Designing a minibinder against a Paracoccus DUF3775 domain-containing protein

The surface that the binder covers on this target, a DUF3775 domain-containing protein from Paracoccus, is a patch of helices and loops where glutamates surround exposed aromatic side chains. The binder is a helical protein of 63 residues. Every structure and binding outcome here comes from computation rather than experiment.

Target sequence: MLHVTADKIAFVILLAREADSAHGNAARAELREFLDGLNADELAGLVAIMWVGRETFLPDELSEAFETAQAERGERPGDYLTAEPQLADFLEVGLAALGLSPEDEADRIQHPV

Starting binder: SERELRKAIRKFVIKNFPGLALQDKAIRYAQKAVIEGNEEAKEIAKEILGDKFEEFEKAVKAV

The predicted pose of the binder on its target:
């Protein structure tokens, strides 16, 4: 269970890649604002996926990664996520390791339209 | 094995240290120290792990 919807994950990936551009200040601010609007479970879900993508946890350990991120009290996960320069890459790798694709998840959500 | 060492290192750090950024840095430097034998990374990991460093090395040796 991801604890955060695929469309939100895809949006974070999009903003993080735009934030790396030469004109990324607006995207960086939008990323921070979007993450600030997510609830604690959604943020912990994003951190867990990133950790799988970085190989901090194995894909079958996603629940442990989520619980670890959820238990943290001393740091805002949004600030931590925003500070990661490879956030988009790690999220994409994490989704792939979990057997998912941000395009497939976003397409599945948009498919009924 | 290297994969088991990586797992043991992260389990130790996550159980003993709060904070996403602190955990991240501790794991990165501890893995470089143990897996790659990097002496500079070892000194940094020792500084981060503090009084848990001896306990850390014991946990790694048990792998």
């Amino acid at each position: 269970m991801l604890h955060v919807t695929a469309d939100k994950i895809a949006f974070v990936i999009l903003l993080a890649r735009e934030a790396d551009s030469a004109h990324g200040n607006a995207a960086r601010a939008e990323l921070r604002e979007f993450l600030d609007g997510l609830n604690a479970d959604e943020l912990a879900g994003l951190v867990a996926i990133m950790w799988v993508g970085r190989e901090t946890f194995l894909p079958d350990e996603l629940s442990e990664a989520f619980e670890t991120a959820q238990a943290e009290r001393g740091e805002r996960p949004g600030d931590y996520l925003t500070a990661e320069p490879q956030l988009a890459d790690f999220l994409e790798v994490g989704l792939a390791a979990l057997g998912l694709s941000p395009e497939d998840e976003a397409d599945r959500i948009q498919h009924p339209v | 094995s290297e994969r088991e060492l990586r797992k043991a290192i992260r389990k130790f750090v996550i159980k003993n240290f709060p904070g996403l950024a602190l955990q991240d840095k501790a794991i990165r430097y501890a893995q470089k120290a143990v897996i790659e034998g990097n002496e500079e990374a070892k000194e940094i990991a020792k500084e981060i792990l503090g009084d848990k460093f001896e306990e850390f090395e014991k946990a790694v040796k048990a792998v």

Each trial makes one mutation in the reference, the best design so far, and is compared with it.

Is glycine in place of the binder's Leu20 deleterious to binding? Yes, it is predicted to be. Leu20, on the second helix, lies against the target's Trp51, Glu72, Glu75, Pro77 and Tyr80, and its backbone hydrogen-bonds to Glu75. With glycine, no reliable binding pose emerges. Losing the side chain probably leaves a hydrophobic hollow unfilled, so leucine stays.

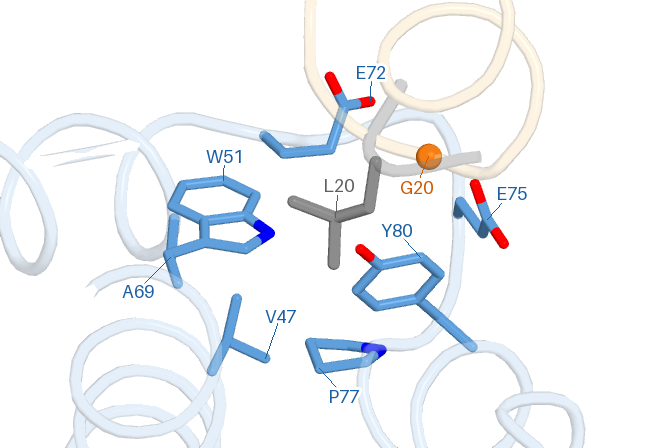
Glycine in place of Leu20, overlaid on the earlier pose near target Trp51, Pro77 and Tyr80, with the old side chain gray, the new residue orange and the target's residues blue. Here and below, any dashes link polar atoms that lie close in one sampled model; the text counts only contacts that most of the models share.

Would tyrosine in place of Lys7 hurt the binder's grip? No, predicted binding holds about steady. This first-helix lysine forms a salt bridge with the target's Glu61, whereas tyrosine rests against Glu64. The bridge appears dispensable, or the new packing makes up for it. With nothing gained, the reference keeps lysine.

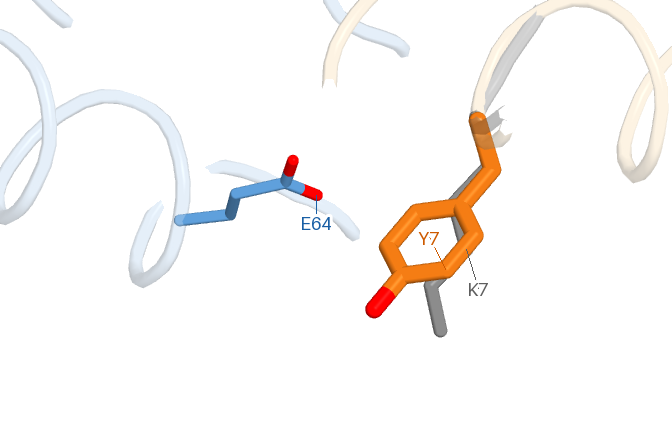
Tyrosine in place of Lys7 beside target Glu64, with the old binder overlaid on the new pose.

Would arginine in place of Gln23 leave the binder binding any differently? Yes, far more strongly, by prediction. From the second helix, glutamine only grazes the target's Thr68, while arginine hydrogen-bonds to that residue's backbone and packs against Ala71. A long, positive hydrogen-bond donor plausibly suits the backbone carbonyls of this acidic region.

The pose also shifts, so the benefit may be spread out. The binder's Arg6 gains a salt bridge with target Glu61 and contact with Leu58, and its Pro18 meets target Arg73. Binder residues Gly19 and Leu20 let go of target Glu72, and Arg10 stops packing on target Thr56. This variant becomes the reference.

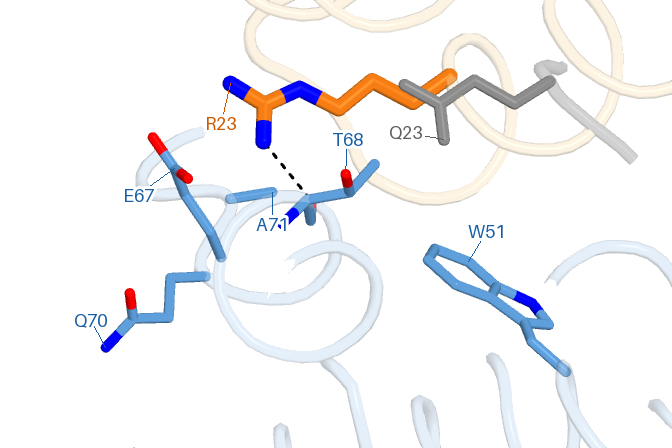
Arginine in place of Gln23, with target Trp51, Glu67, Thr68, Gln70 and Ala71.

Is the binder improved by glutamate in place of Arg23? It appears not; predicted binding worsens sharply, and the binder can no longer be placed with confidence. Glutamate cannot donate arginine's hydrogen bond to the target's Thr68 backbone, and it brings negative charge toward Glu67 and Glu72. Either could contribute, and arginine stays.

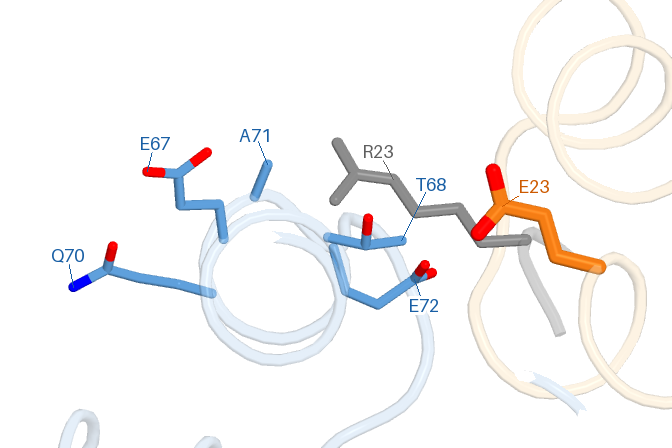
Glutamate in place of Arg23, with target Glu67, Thr68, Ala71 and Glu72.

In what direction, if any, would glycine in place of the binder's Ala30 move binding? Steeply downward, in the model. Neither residue makes lasting contact with the target from this second-helix position. Elsewhere, contacts reshuffle: among the changes, the binder's Arg6 loses its salt bridge to target Glu61 and its Leu20 leaves target Val47. Glycine tends to destabilize helices, so a looser scaffold is a possible cause. Alanine is retained.

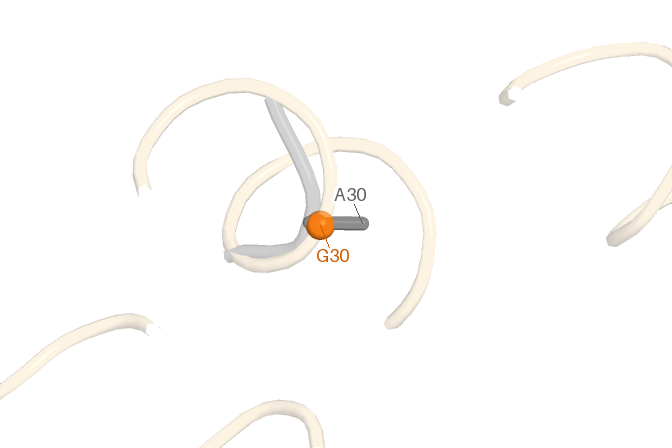
Glycine in place of Ala30, with the old binder overlaid on the new pose and no target residue near enough to draw.

Does leucine in place of Lys7 improve binding, or is it a liability? It is a predicted liability. In the current reference, lysine lies against the target's Glu64, which leucine hardly reaches. The binder also loses the salt bridge from Arg3 to target Asp60 and the packing of Arg23 on target Ala71. Those losses may matter more than the local one. Lysine remains.

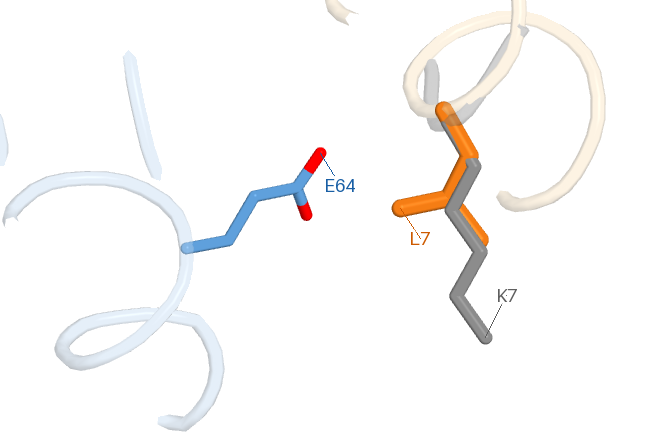
Leucine in place of Lys7, beside target Glu64.

Is asparagine in place of the binder's Ala21 deleterious? Yes, severely so in the prediction, which finds no dependable pose. Ala21 sits near the start of the second helix, where its backbone hydrogen-bonds to the target's Glu75. A polar amide may be costly to bury there, or may disturb that backbone geometry. The mutation is dropped.

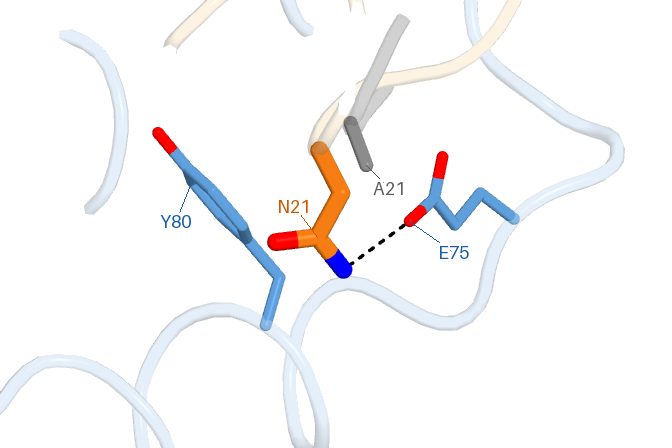
Asparagine in place of Ala21, with target Glu75 and Tyr80.

Would asparagine in place of Arg23 hurt the binder's grip? Yes, it is expected to weaken binding greatly. The reference's contacts with target Thr68 and Ala71 give way to an uncertain pose. Asparagine is neutral, so repulsion alone cannot explain the results at this position. Since glutamine, glutamate and asparagine all trail arginine, its reach and positive charge are the likely assets, and it is kept.

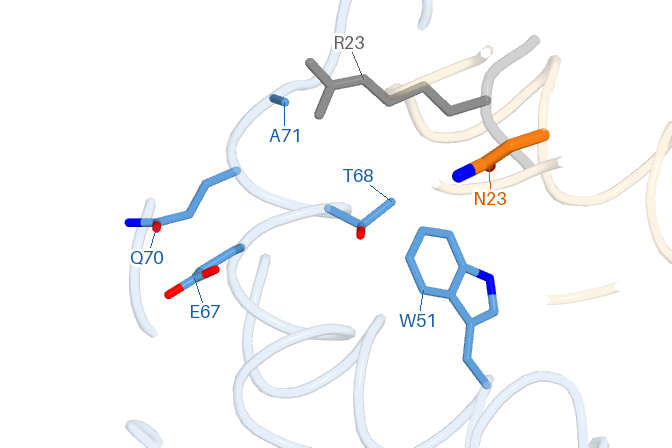
Asparagine in place of Arg23, with target Trp51, Glu67, Thr68, Gln70 and Ala71.

Would aspartate in place of Lys7 leave the binder binding any differently? No, essentially no differently, as modelled. Lysine's packing on the target's Glu64 is replaced by an uncomfortable meeting of negative charges. The binder's Arg10 loses its salt bridges to target Glu61 and Glu64, though it now packs on the latter, while its Ala21 gains contact with target Tyr80 and its Asp24 a hydrogen bond to target Thr56.

These changes may offset each other, but the contacts do not clearly explain why aspartate and tyrosine are tolerated when leucine is not. The reference is unchanged.

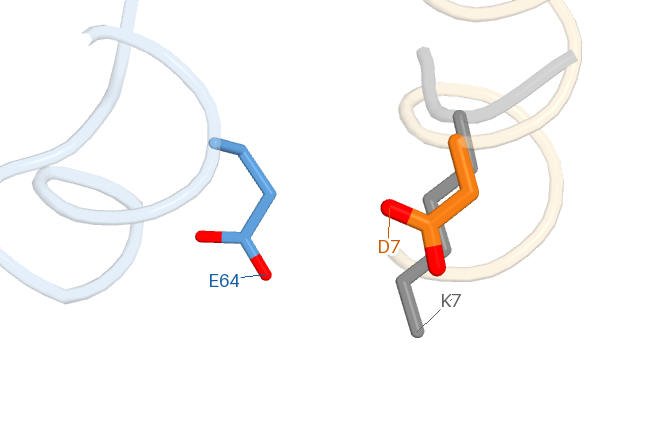
Aspartate in place of Lys7, beside target Glu64.

Is the binder improved by phenylalanine in place of Arg10? It appears not; computed binding is much worse. This first-helix arginine forms salt bridges with the target's Glu61 and Glu64, hydrogen-bonds to the Thr56 backbone and leans on Phe57. Phenylalanine packs against Trp51, Thr56 and Phe57, with the binder in a different pose. Aromatic contact seems a poor substitute for charge pairing here, so arginine stays.

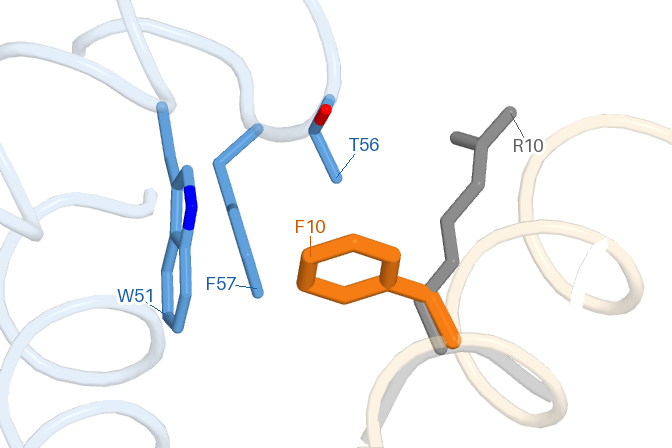
Phenylalanine in place of Arg10 near target Trp51, Thr56 and Phe57, with the old binder overlaid on the new pose.

Which way, if any, would glutamine in place of Ala21 move binding? Far downward, the prediction says. Glutamine preserves the backbone hydrogen bond to the target's Glu75 and adds packing on Glu75 and Tyr80. Yet the pose shifts, and although some new contacts form, the binder's Arg6 loses its bridge to target Glu61, its Pro18 leaves target Arg73 and its Leu20 leaves target Val47. As with asparagine, a polar amide seems ill suited here. Alanine remains.

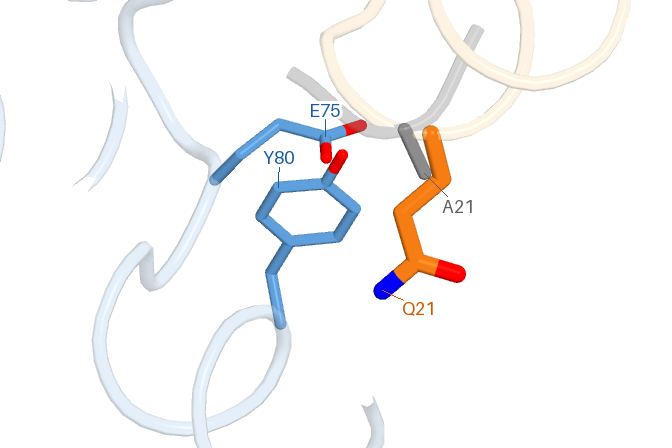
Glutamine in place of Ala21, with target Glu75 and Tyr80.

Does serine in place of the binder's Pro18 improve binding, or is it a liability? It is a major liability in the model. Proline, in the loop between the first two helices, rests on the target's Arg73, while serine merely brushes Glu72. The binder's Arg23 trades its hold on target Thr68 and Ala71 for a salt bridge with Glu72. Proline's rigidity may help position the neighboring helix, and it is retained.

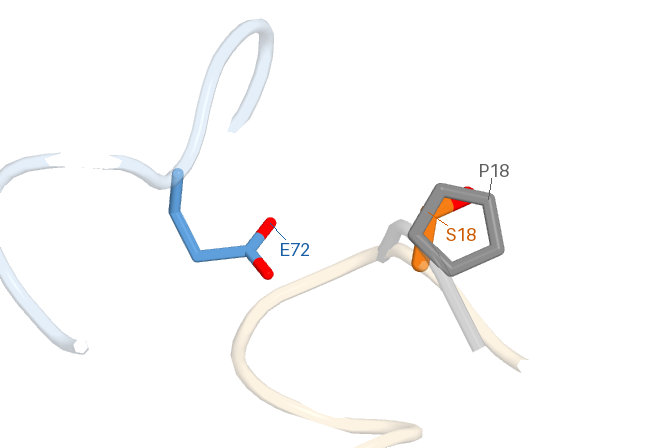
Serine in place of Pro18 beside target Glu72, with the old binder overlaid on the new pose.

Is isoleucine in place of the binder's Ala45 deleterious? No; it is predicted to be advantageous. Neither side chain touches the target consistently from this third-helix position. The binder's Ile27 gains contact with target Phe57, its Arg10 exchanges polar bonds to target Thr56 and Glu64 for packing on Glu64, and its Arg23 leaves target Ala71. These changes do not readily explain the gain, though tighter packing within the binder might. The variant becomes the reference.

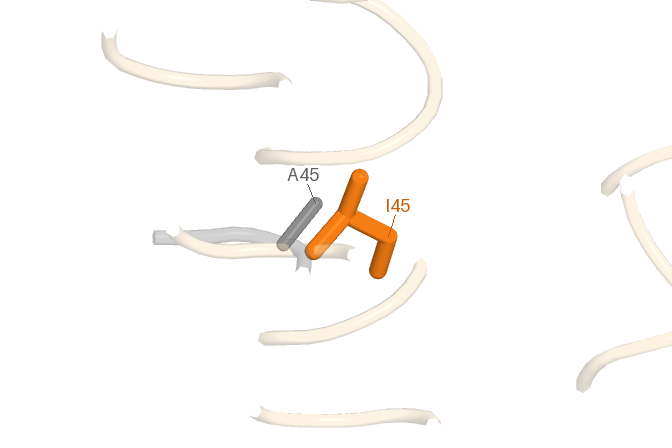
Isoleucine in place of Ala45, with no target residue near enough to draw.

Would alanine in place of the binder's Arg28 hurt its grip? Yes, it would weaken modelled binding. This second-helix arginine lies against the target's Arg54 despite their like charges. Alanine has no lasting target contact, and the binder's Arg6 also stops packing on target Glu61. Arginines can stack, and that contact may be worth more than the repulsion costs. Arg28 stays.

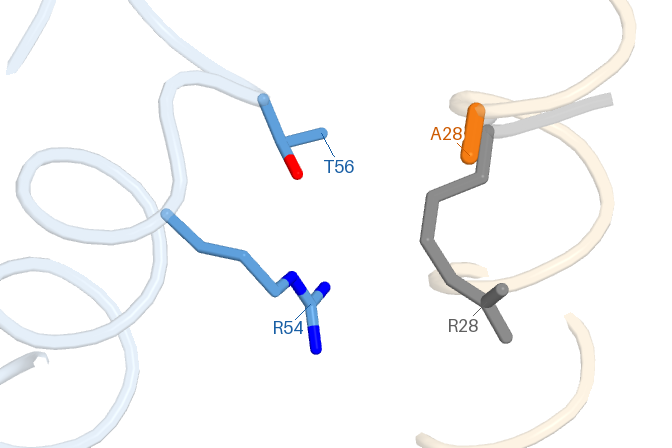
Alanine in place of Arg28, with target Arg54 and Thr56.

Would aspartate in place of Leu20 leave the binder binding any differently? Yes, far more weakly by prediction, with no trustworthy pose. Leucine now nestles among the target's Val47, Trp51, Ala69, Pro77 and Tyr80. Aspartate would put a charge into that greasy hollow, next to Glu75. Together with glycine, it suggests that the site needs hydrophobic bulk, and leucine is kept.

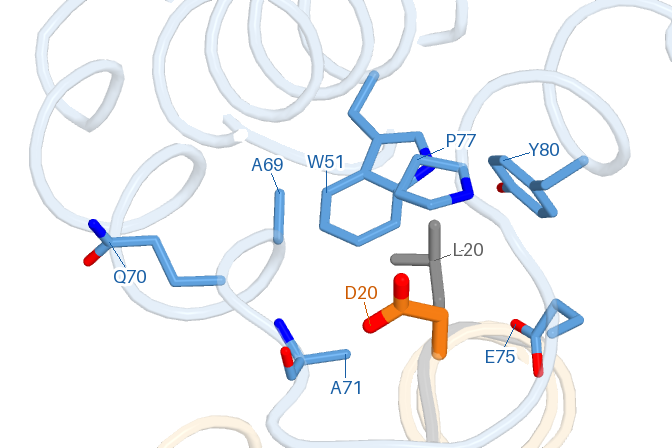
Aspartate in place of Leu20, overlaid on the earlier pose near target Trp51, Ala69, Glu75, Pro77 and Tyr80.

Is the binder improved by isoleucine in place of Ala21? It appears so; predicted binding strengthens. Isoleucine keeps the backbone hydrogen bond to the target's Glu75 and adds packing on Glu75 and Tyr80. Glutamine reached the same residues in an earlier reference and fared badly, so nonpolar character probably matters more than contact alone.

Nearby, the binder's Leu20 leaves target Val47 but gains a backbone hydrogen bond with Gln70, and its Arg23 bonds to the target's Glu67 backbone. The binder's Pro18 swaps a backbone bond to target Glu72 for packing. This mutation is carried forward.

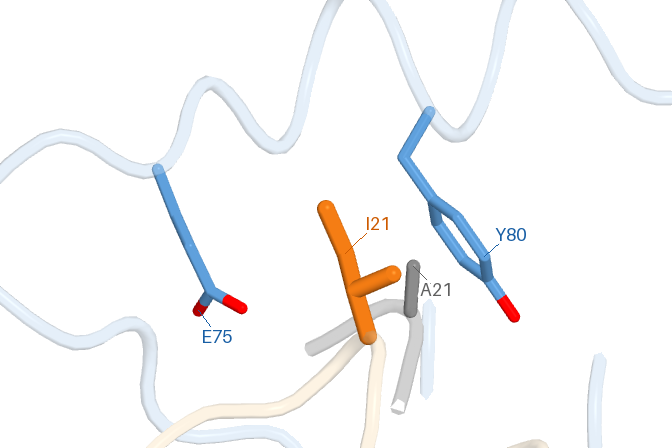
Isoleucine in place of Ala21, with target Glu75 and Tyr80.

The best design overall carries arginine in place of Gln23, isoleucine in place of Ala45 and isoleucine in place of Ala21. It is predicted to bind far better than the start, through a confidently modelled interface.

Final binder: SERELRKAIRKFVIKNFPGLILRDKAIRYAQKAVIEGNEEAKEIIKEILGDKFEEFEKAVKAV

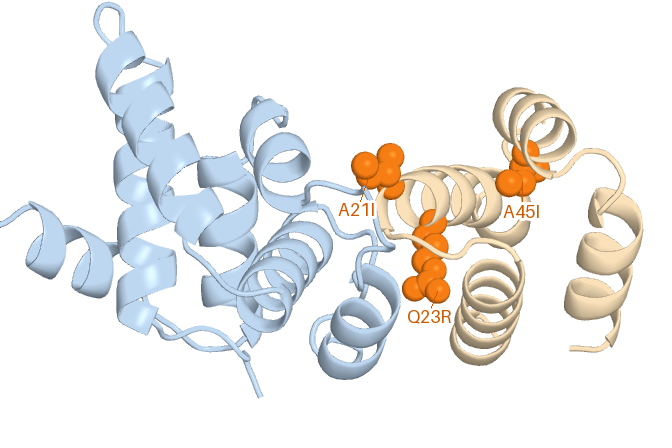
The whole final complex, with the target pale blue, the binder pale orange and the side chains that differ from the start as orange spheres.

For this target, the predictions favor a hydrophobic anchor flanked by arginines. Binder position 20 wants a side chain like leucine to fill the hollow at target Trp51, Pro77 and Tyr80. Position 21 favors nonpolar bulk against Tyr80, and the backbone at both positions bonds to target Glu75. Binder Arg23 reaches the target backbone at Glu67 and Thr68, Arg10 pairs with target Glu61, and Arg28 rests on target Arg54. The binder's Arg3, Arg6 and Asp24 add salt bridges to target Asp60, Glu61 and Arg54, respectively, though none was varied.

Within the binder, the predictions also favor proline at 18, alanine at 30 and isoleucine at 45, perhaps for structural support, while position 7 tolerates several kinds of side chain. They argue against glycine or aspartate at 20, amides at 21, shorter neutral or acidic residues at 23, phenylalanine at 10, alanine at 28, leucine at 7, and added flexibility at 18 or 30.